Client: The target is a metal-sensing transcriptional repressor from Eggerthellaceae: MTDPTPAAQACCGKQKDTPRSDELQADLTRRINRAIGQLGGVKAMIEDNRYCGDVLTQLAAVESAVHAISGIVLTNHFHTCVVEQIQAGNEEIVDEALALVKKFSR

The starting design is a 67-residue minibinder: SKKLIRAVAKLAQYVAELIRRRRRRAAAAAPPPGPDNPPPPPPDDDAWLEEIADILEEVVDELRARQ

Predicted complex (target, then binder):
């Protein structure tokens, strides 16, 4: 019955001030599910001792798919939370936004 | 405030420079196109960087208009 989530929420589970649209939620879920399926395929290739070049090609596709997901999430974060905090006068959000761009733009 | 506008403008400039840098790398790495040497696929992350730049420019314009 006990919910062990207080530490997880403090760490990982903070909810957005602005909910994602249903359409965005569905798109992200679909892309995540596809990436999970692709990784399942990579696992099977490794278990089947497939040629390393084939495995690396598939891993590159997975990396690209995950990067696209990150871009969608980051864009939505800017459009909603970052804009809202800037409009509220929160200067510190700008430093956090810069760090995120640097992290995902290598 | 002027400090906030400068901070957001600097972030927008940073994103714009990232976009220009990525475009220069893509152009420098591209072989001449041809039937025996097709161009490489574009990087996936250009589209979201451009969208973020557009968002930031709109916010800067809004902040300046409110002064």
């Amino acid at each position: 019955m006990t919910d062990p989530t207080p530490a997880a929420q403090a760490c990982c589970g903070k909810q957005k001030d602005t909910p994602r649209s249903d359409e965005l939620q569905a798109d992200l879920t679909r892309r995540i599910n596809r990436a999970i399926g692709q990784l399942g395929g990579v696992k099977a290739m490794i278990e089947d001792n497939r040629y390393c070049g084939d495995v690396l090609t598939q891993l590159a596709a997975v990396e690209s798919a995950v990067h696209a997901i990150s871009g969608i999430v980051l864009t939505n974060h800017f459009h909603t939370c970052v804009v809202e905090q800037i409009q509220a006068g929160n200067e510190e959000i700008v430093d956090e936004a810069l760090a995120l761009v640097k992290k995902f733009s290598r | 405030s002027k400090k906030l506008i400068r901070a957001v403008a600097k972030l927008a400039q940073y994103v714009a420079e990232l976009i220009r840098r990525r475009r220069r790398r893509a152009a420098a790495a591209a072989p001449p196109p041809g039937p025996d040497n097709p161009p490489p696929p574009p990087p996936d992350d250009d589209a979201w960087l451009e969208e973020i730049a557009d968002i930031l420019e709109e916010v800067v314009d809004e902040l300046r208009a409110r002064q």

Consultant: Every structure and change in binding discussed here is predicted, not measured.

Client: The binder's S1, in a loop, just grazes the target's E91. Is S1Y predicted to improve binding?

Consultant: No, predicted binding is far worse, so the starting design remains our reference. The mutant cannot be placed reliably on the target, and serine's slight contact doesn't explain so large a loss.

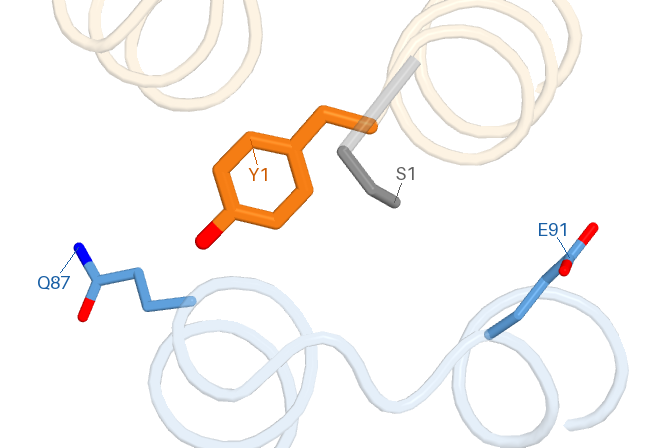
S1Y, with the old side chain in gray, the new one in orange and target residues Q87 and E91 in blue. Dashes in these pictures mark polar contacts in a single prediction; only those that persist from model to model count as bonds in the text.

Client: L11, in the binder's first helix, rests against the target's V94 and L98. How should L11E rank against the reference?

Consultant: Far below it in predicted binding, with no dependable bound arrangement. Glutamate probably fails because it brings a charge into a hydrophobic patch, where it must shed water without gaining a partner.

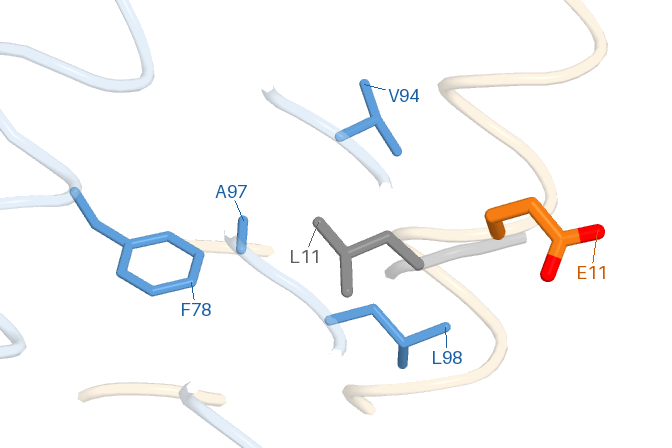
L11E overlaid on the reference pose, with target residues F78, V94, A97 and L98.

Client: L49, in the binder's second helix, only brushes the target's V101 and S105. Which way does binding move with L49T?

Consultant: Downward: modelled binding deteriorates. T49 keeps no consistent contact with the target. Threonine is shorter and less suited to a helix, so it may weaken the binder's own packing as well.

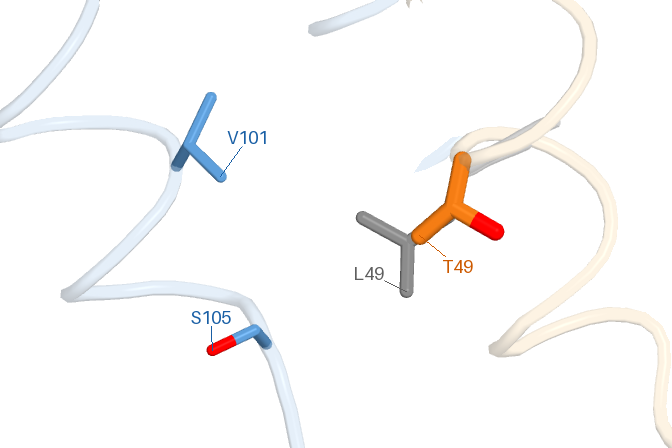
L49T beside target residues V101 and S105.

Client: V15, in the binder's first helix, sits against the target's V101. Does V15F improve binding?

Consultant: No, it makes predicted binding much worse, and the mutant's placement becomes uncertain. Both side chains are hydrophobic, so the likely trouble is a ring too large for the space valine fills.

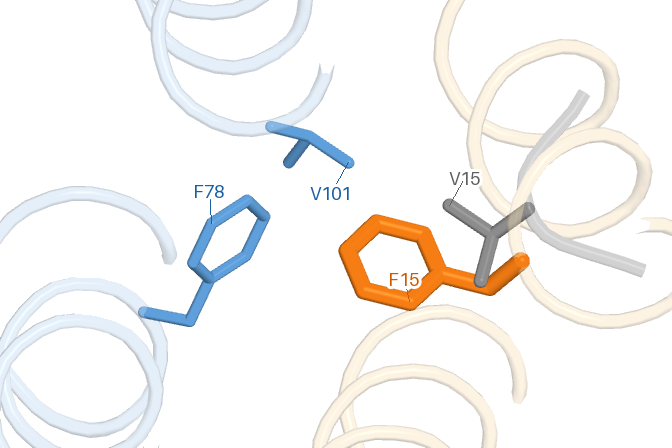
V15F with target residues F78 and V101.

Client: In the binder's second helix, D45 hydrogen-bonds to the target's H67, and R66 just reaches the target's Q87. Where does D45S/R66Y rank?

Consultant: Far below the reference in computed binding, and no convincing complex emerges. Serine may lose the bond to H67, or tyrosine may fit poorly near Q87, but the two effects can't be separated.

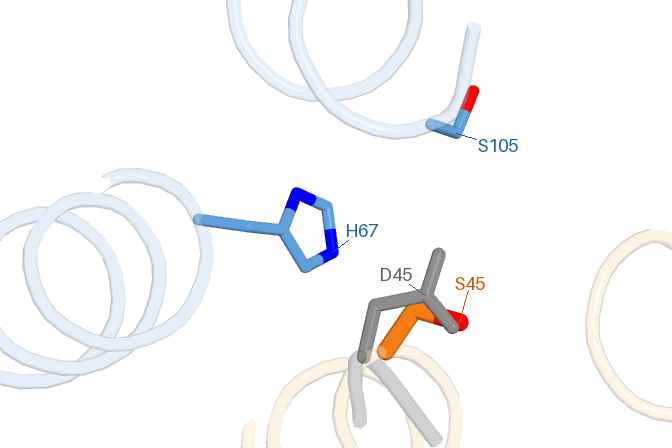
D45S with target residues H67 and S105.

Client: On that same helix, I55 contacts the target's F78 and H79, and V59 the target's V83 and I86. In which direction does I55T/V59W shift binding?

Consultant: Sharply downward in the prediction, with no trustworthy pose. Threonine removes hydrophobic surface while tryptophan adds considerable bulk, and either could upset the fit between the helices.

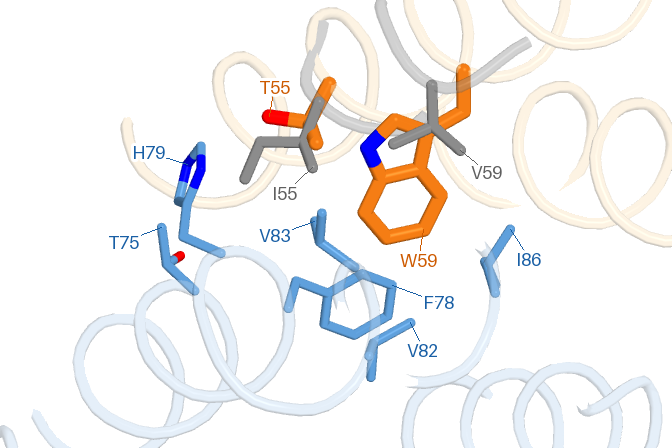
I55T/V59W with target residues T75, F78, H79, V82, V83 and I86.

Client: The binder's E51 leans on the target's T75. Does E51G/V59A, which also trims the valine facing V83 and I86, improve binding?

Consultant: No, it's predicted to be roughly neutral, and the reference stays. G51 has no lasting contact and A59 only skims I86, but the binder's R66 gains a hydrogen bond to the backbone of the target's Q87. That may offset the lost packing, or these two side chains may contribute little.

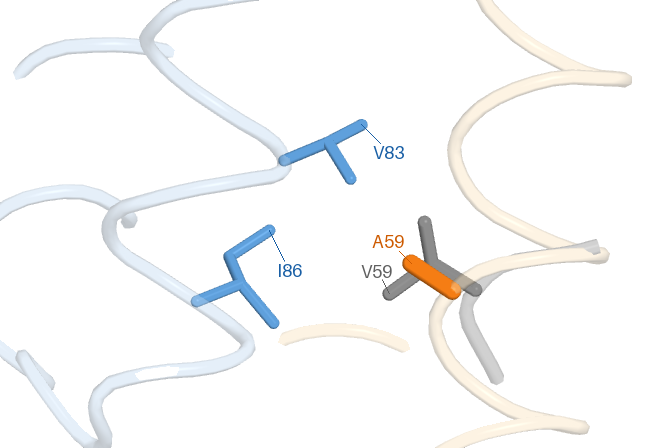
V59A with target residues V83 and I86.

Client: How should D45R rank, replacing the binder aspartate that hydrogen-bonds to the target's H67?

Consultant: Above the reference in predicted binding, so it becomes the new reference. R45 lies against H67 and hydrogen-bonds to it through both side chain and backbone, and the binder's D46 gains a bond to H67 too. Arginine's long side chain probably helps by offering a packing surface as well as a polar tip.

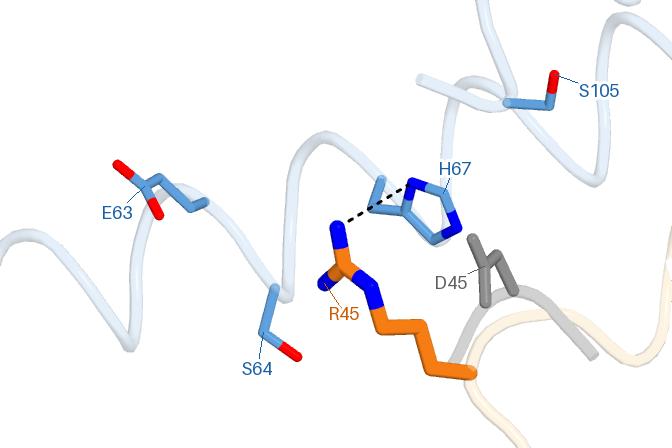
D45R with target residues E63, S64, H67 and S105.

Client: V15Y/E51R changes the binder residues touching the target's V101 and T75, respectively. Which way does binding go?

Consultant: Downward: expected binding falls a long way, and the bound position is unclear. Tyrosine is the likelier culprit, since phenylalanine alone is so damaging at position 15, though E51R may contribute.

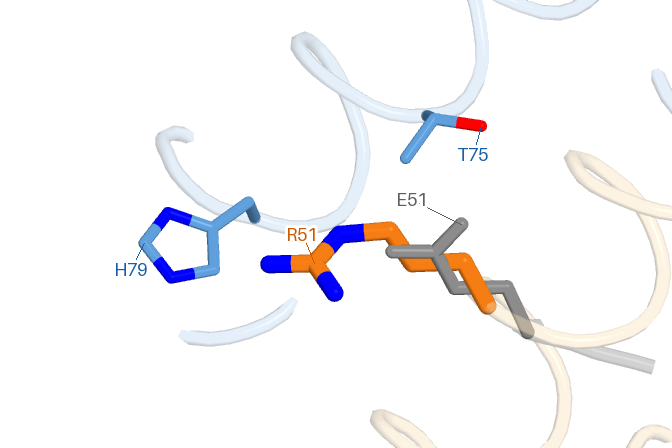
E51R with target residues T75 and H79.

Client: The binder's K3 packs and forms a salt bridge with the target's E91. Its W48 hydrogen-bonds to the target's H67 and lies against H67, G71, L74, F104 and S105. Does K3R/W48H improve binding?

Consultant: Yes, predicted binding improves, and both mutations join D45R in the reference. R3 keeps the salt bridge. H48 nestles against the target's G71, I72 and F104, hydrogen-bonding to T75 and the G71 backbone. The binder's L49 now meets F104, while its D46 loses the bond to H67. The smaller, more polar ring may suit a spot where glycine leaves backbone accessible, but neither mutation can be credited alone.

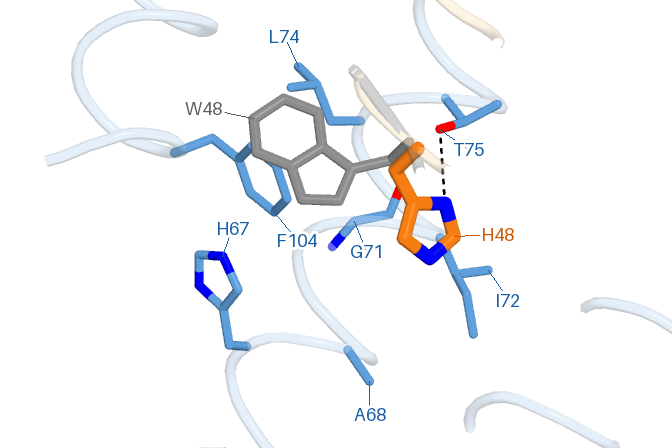
W48H with target residues H67, A68, G71, I72, L74, T75 and F104.

Client: The binder's I52 contacts the target's L74, T75 and F78, and its L56 also meets F78. Where does I52Y/L56M stand against the reference?

Consultant: Far below it in modelled binding, without a credible docked structure. Tyrosine may overcrowd the area around F78, and flexible methionine may fill leucine's place less well. Their shares of the loss are unknown.

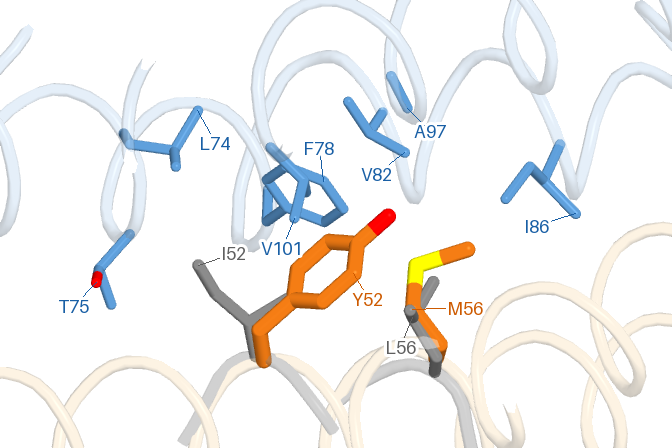
I52Y/L56M overlaid on the reference pose, with target residues L74, T75, F78, V82, I86, A97 and V101.

Client: With the binder's L49 now against the target's F104, in which direction does L49D take binding?

Consultant: Steeply downward in the prediction, and the complex is no longer well defined. Aspartate is short, charged and a poor partner for a phenyl ring. Together with L49T, this suggests that position 49 needs a substantial hydrophobic side chain.

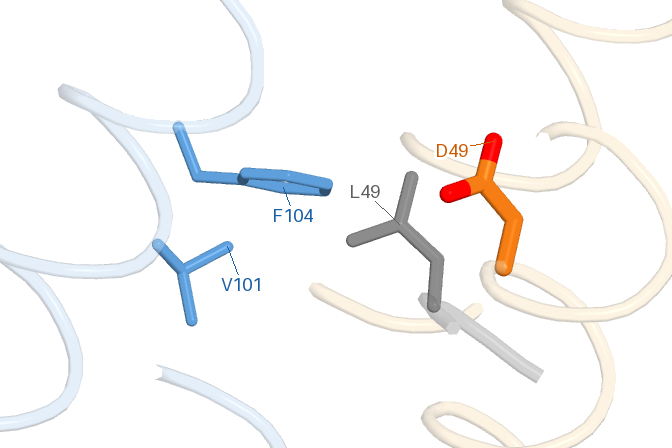
L49D overlaid on the reference pose, with target residues V101 and F104.

Client: E17, in the binder's first helix, has no regular target contact, while its V59 touches the target's V83 and I86. Does E17D/V59Q improve binding?

Consultant: Yes, computed binding improves, and both mutations enter the reference. D17 also stays clear of the target. Q59 keeps valine's two contacts and adds a hydrogen bond to the target's Q87. Elsewhere, the binder's E51 gains packing with the target's H79, and its L4 loses touch with I86. Glutamine plausibly packs with its stem while its amide reaches a polar partner, although an indirect effect of E17D can't be excluded.

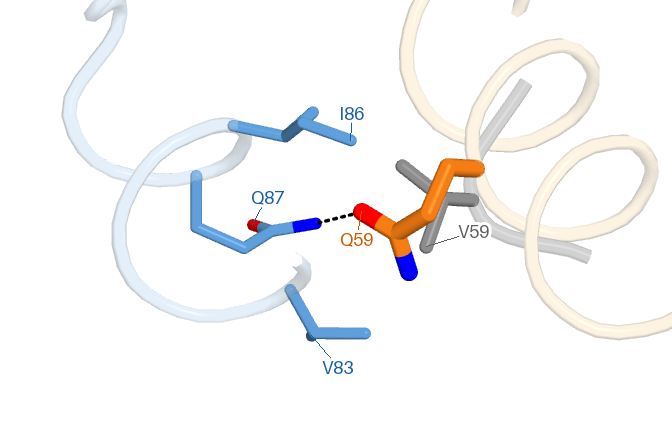
V59Q with target residues V83, I86 and Q87.

Client: Neither K2, in the binder's first helix, nor P41, in its connecting loop, keeps contact with the target. How should K2E/P41L rank?

Consultant: About level with the reference in predicted binding, so it isn't kept. Neither new residue engages the target, which is probably why even a charge reversal matters so little.

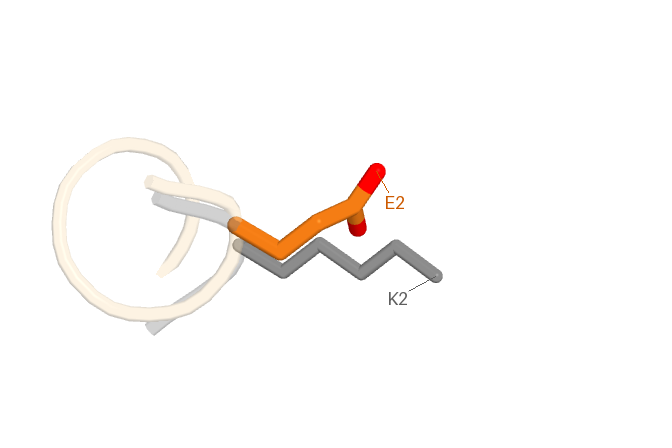
K2E, with no target residue near enough to draw.

Client: In the binder's first helix, A7 touches the target's V94, and L18 the target's S105. Which way does A7R/L18E move binding?

Consultant: No real change is predicted, and the reference stands. R7 still meets V94, forms salt bridges with the target's E91 and D95, and hydrogen-bonds to the E91 backbone. E18 stays against S105, whose backbone gains a hydrogen bond from the binder's R22. The new bonds may be worth little, or a cost from L18E may cancel them.

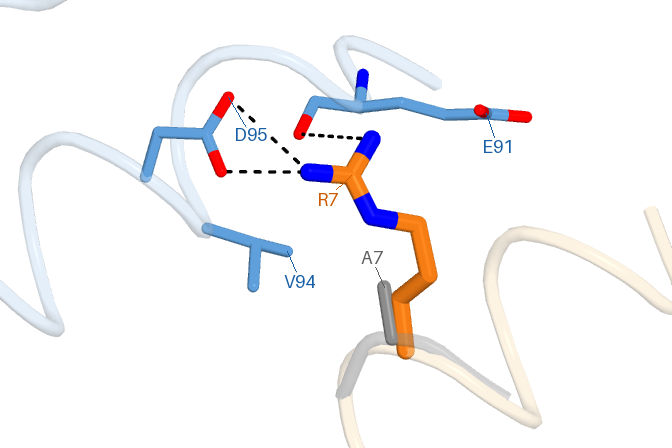
A7R with target residues E91, V94 and D95.

Client: Does P41L alone, at that binder loop position away from the target, improve binding?

Consultant: No, it's expected to be roughly neutral and isn't carried forward. L41 makes no persistent contact either, and the loop appears to tolerate losing this proline.

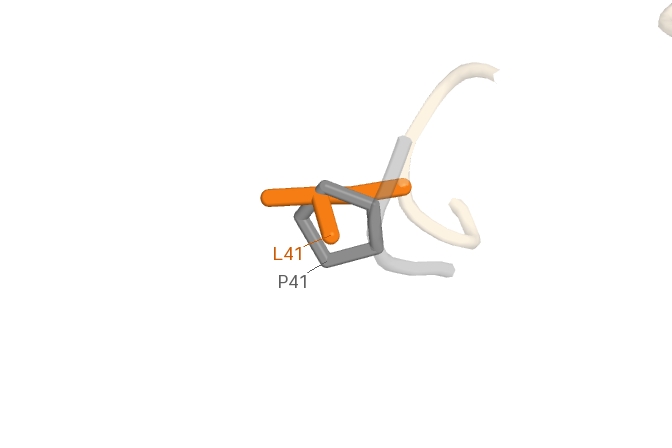
P41L, with no target residue near enough to draw.

Client: And where does A7R rank by itself, replacing the binder alanine against the target's V94?

Consultant: Roughly level with the reference in modelled binding, so alanine stays. R7 retains the V94 contact and bridges to the target's E91 and D95, while the binder's L63 picks up the target's I86. This argues against L18E hiding a benefit. Surface salt bridges compete with water and restrain a flexible side chain, which may leave no net gain.

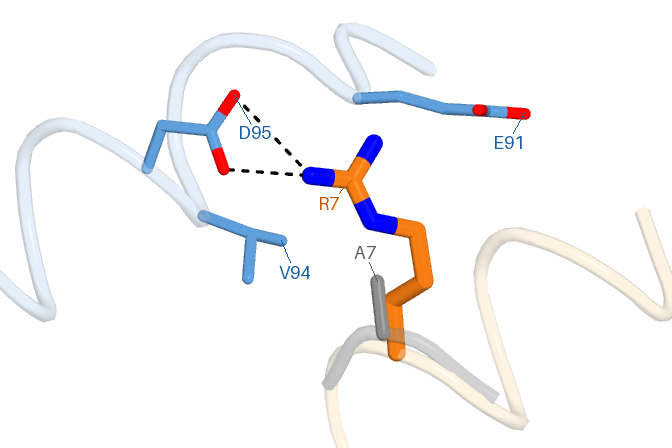
A7R beside target residues E91, V94 and D95.

Client: Which design comes out best overall?

Consultant: The K3R/E17D/D45R/W48H/V59Q mutant, which has a confidently modelled interface and is predicted to bind far better than the start: SKRLIRAVAKLAQYVADLIRRRRRRAAAAAPPPGPDNPPPPPPDRDAHLEEIADILEEQVDELRARQ

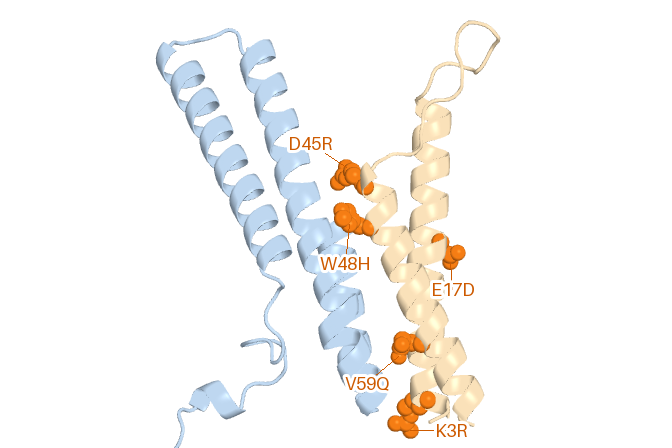
The whole final complex, with the target in pale blue, the binder in pale orange and side chains that differ from the start as orange spheres.

Client: So what does this target want from a binder?

Consultant: The predictions favor a closely fitted hydrophobic center spread over two helices. On the binder's first helix, L11, Y14 and V15 cover the target's V94, L98 and V101. On the second, L49 meets the target's F104, while I52, I55 and L56 surround its F78. Single mutations support keeping leucine at 11 and 49 and a compact side chain at 15. The case for aliphatic residues at 52, 55 and 56 rests on double mutants, and that for Y14 on contacts alone.

Around that center, they favor side chains that can both pack and hydrogen-bond: arginine at 45 against the target's H67, histidine at 48 by its G71 and T75, and glutamine at 59 reaching its Q87. Only the arginine's benefit is seen in isolation. Binder position 3 holds a basic residue facing the target's E91 throughout.

They disfavor acidic residues at binder positions 11 and 49, aromatic rings at 15 and possibly 52, and, for unclear reasons, tyrosine at 1. Changes at 2 and 41, away from the target, and extra salt bridges from position 7 leave predicted binding about where it is.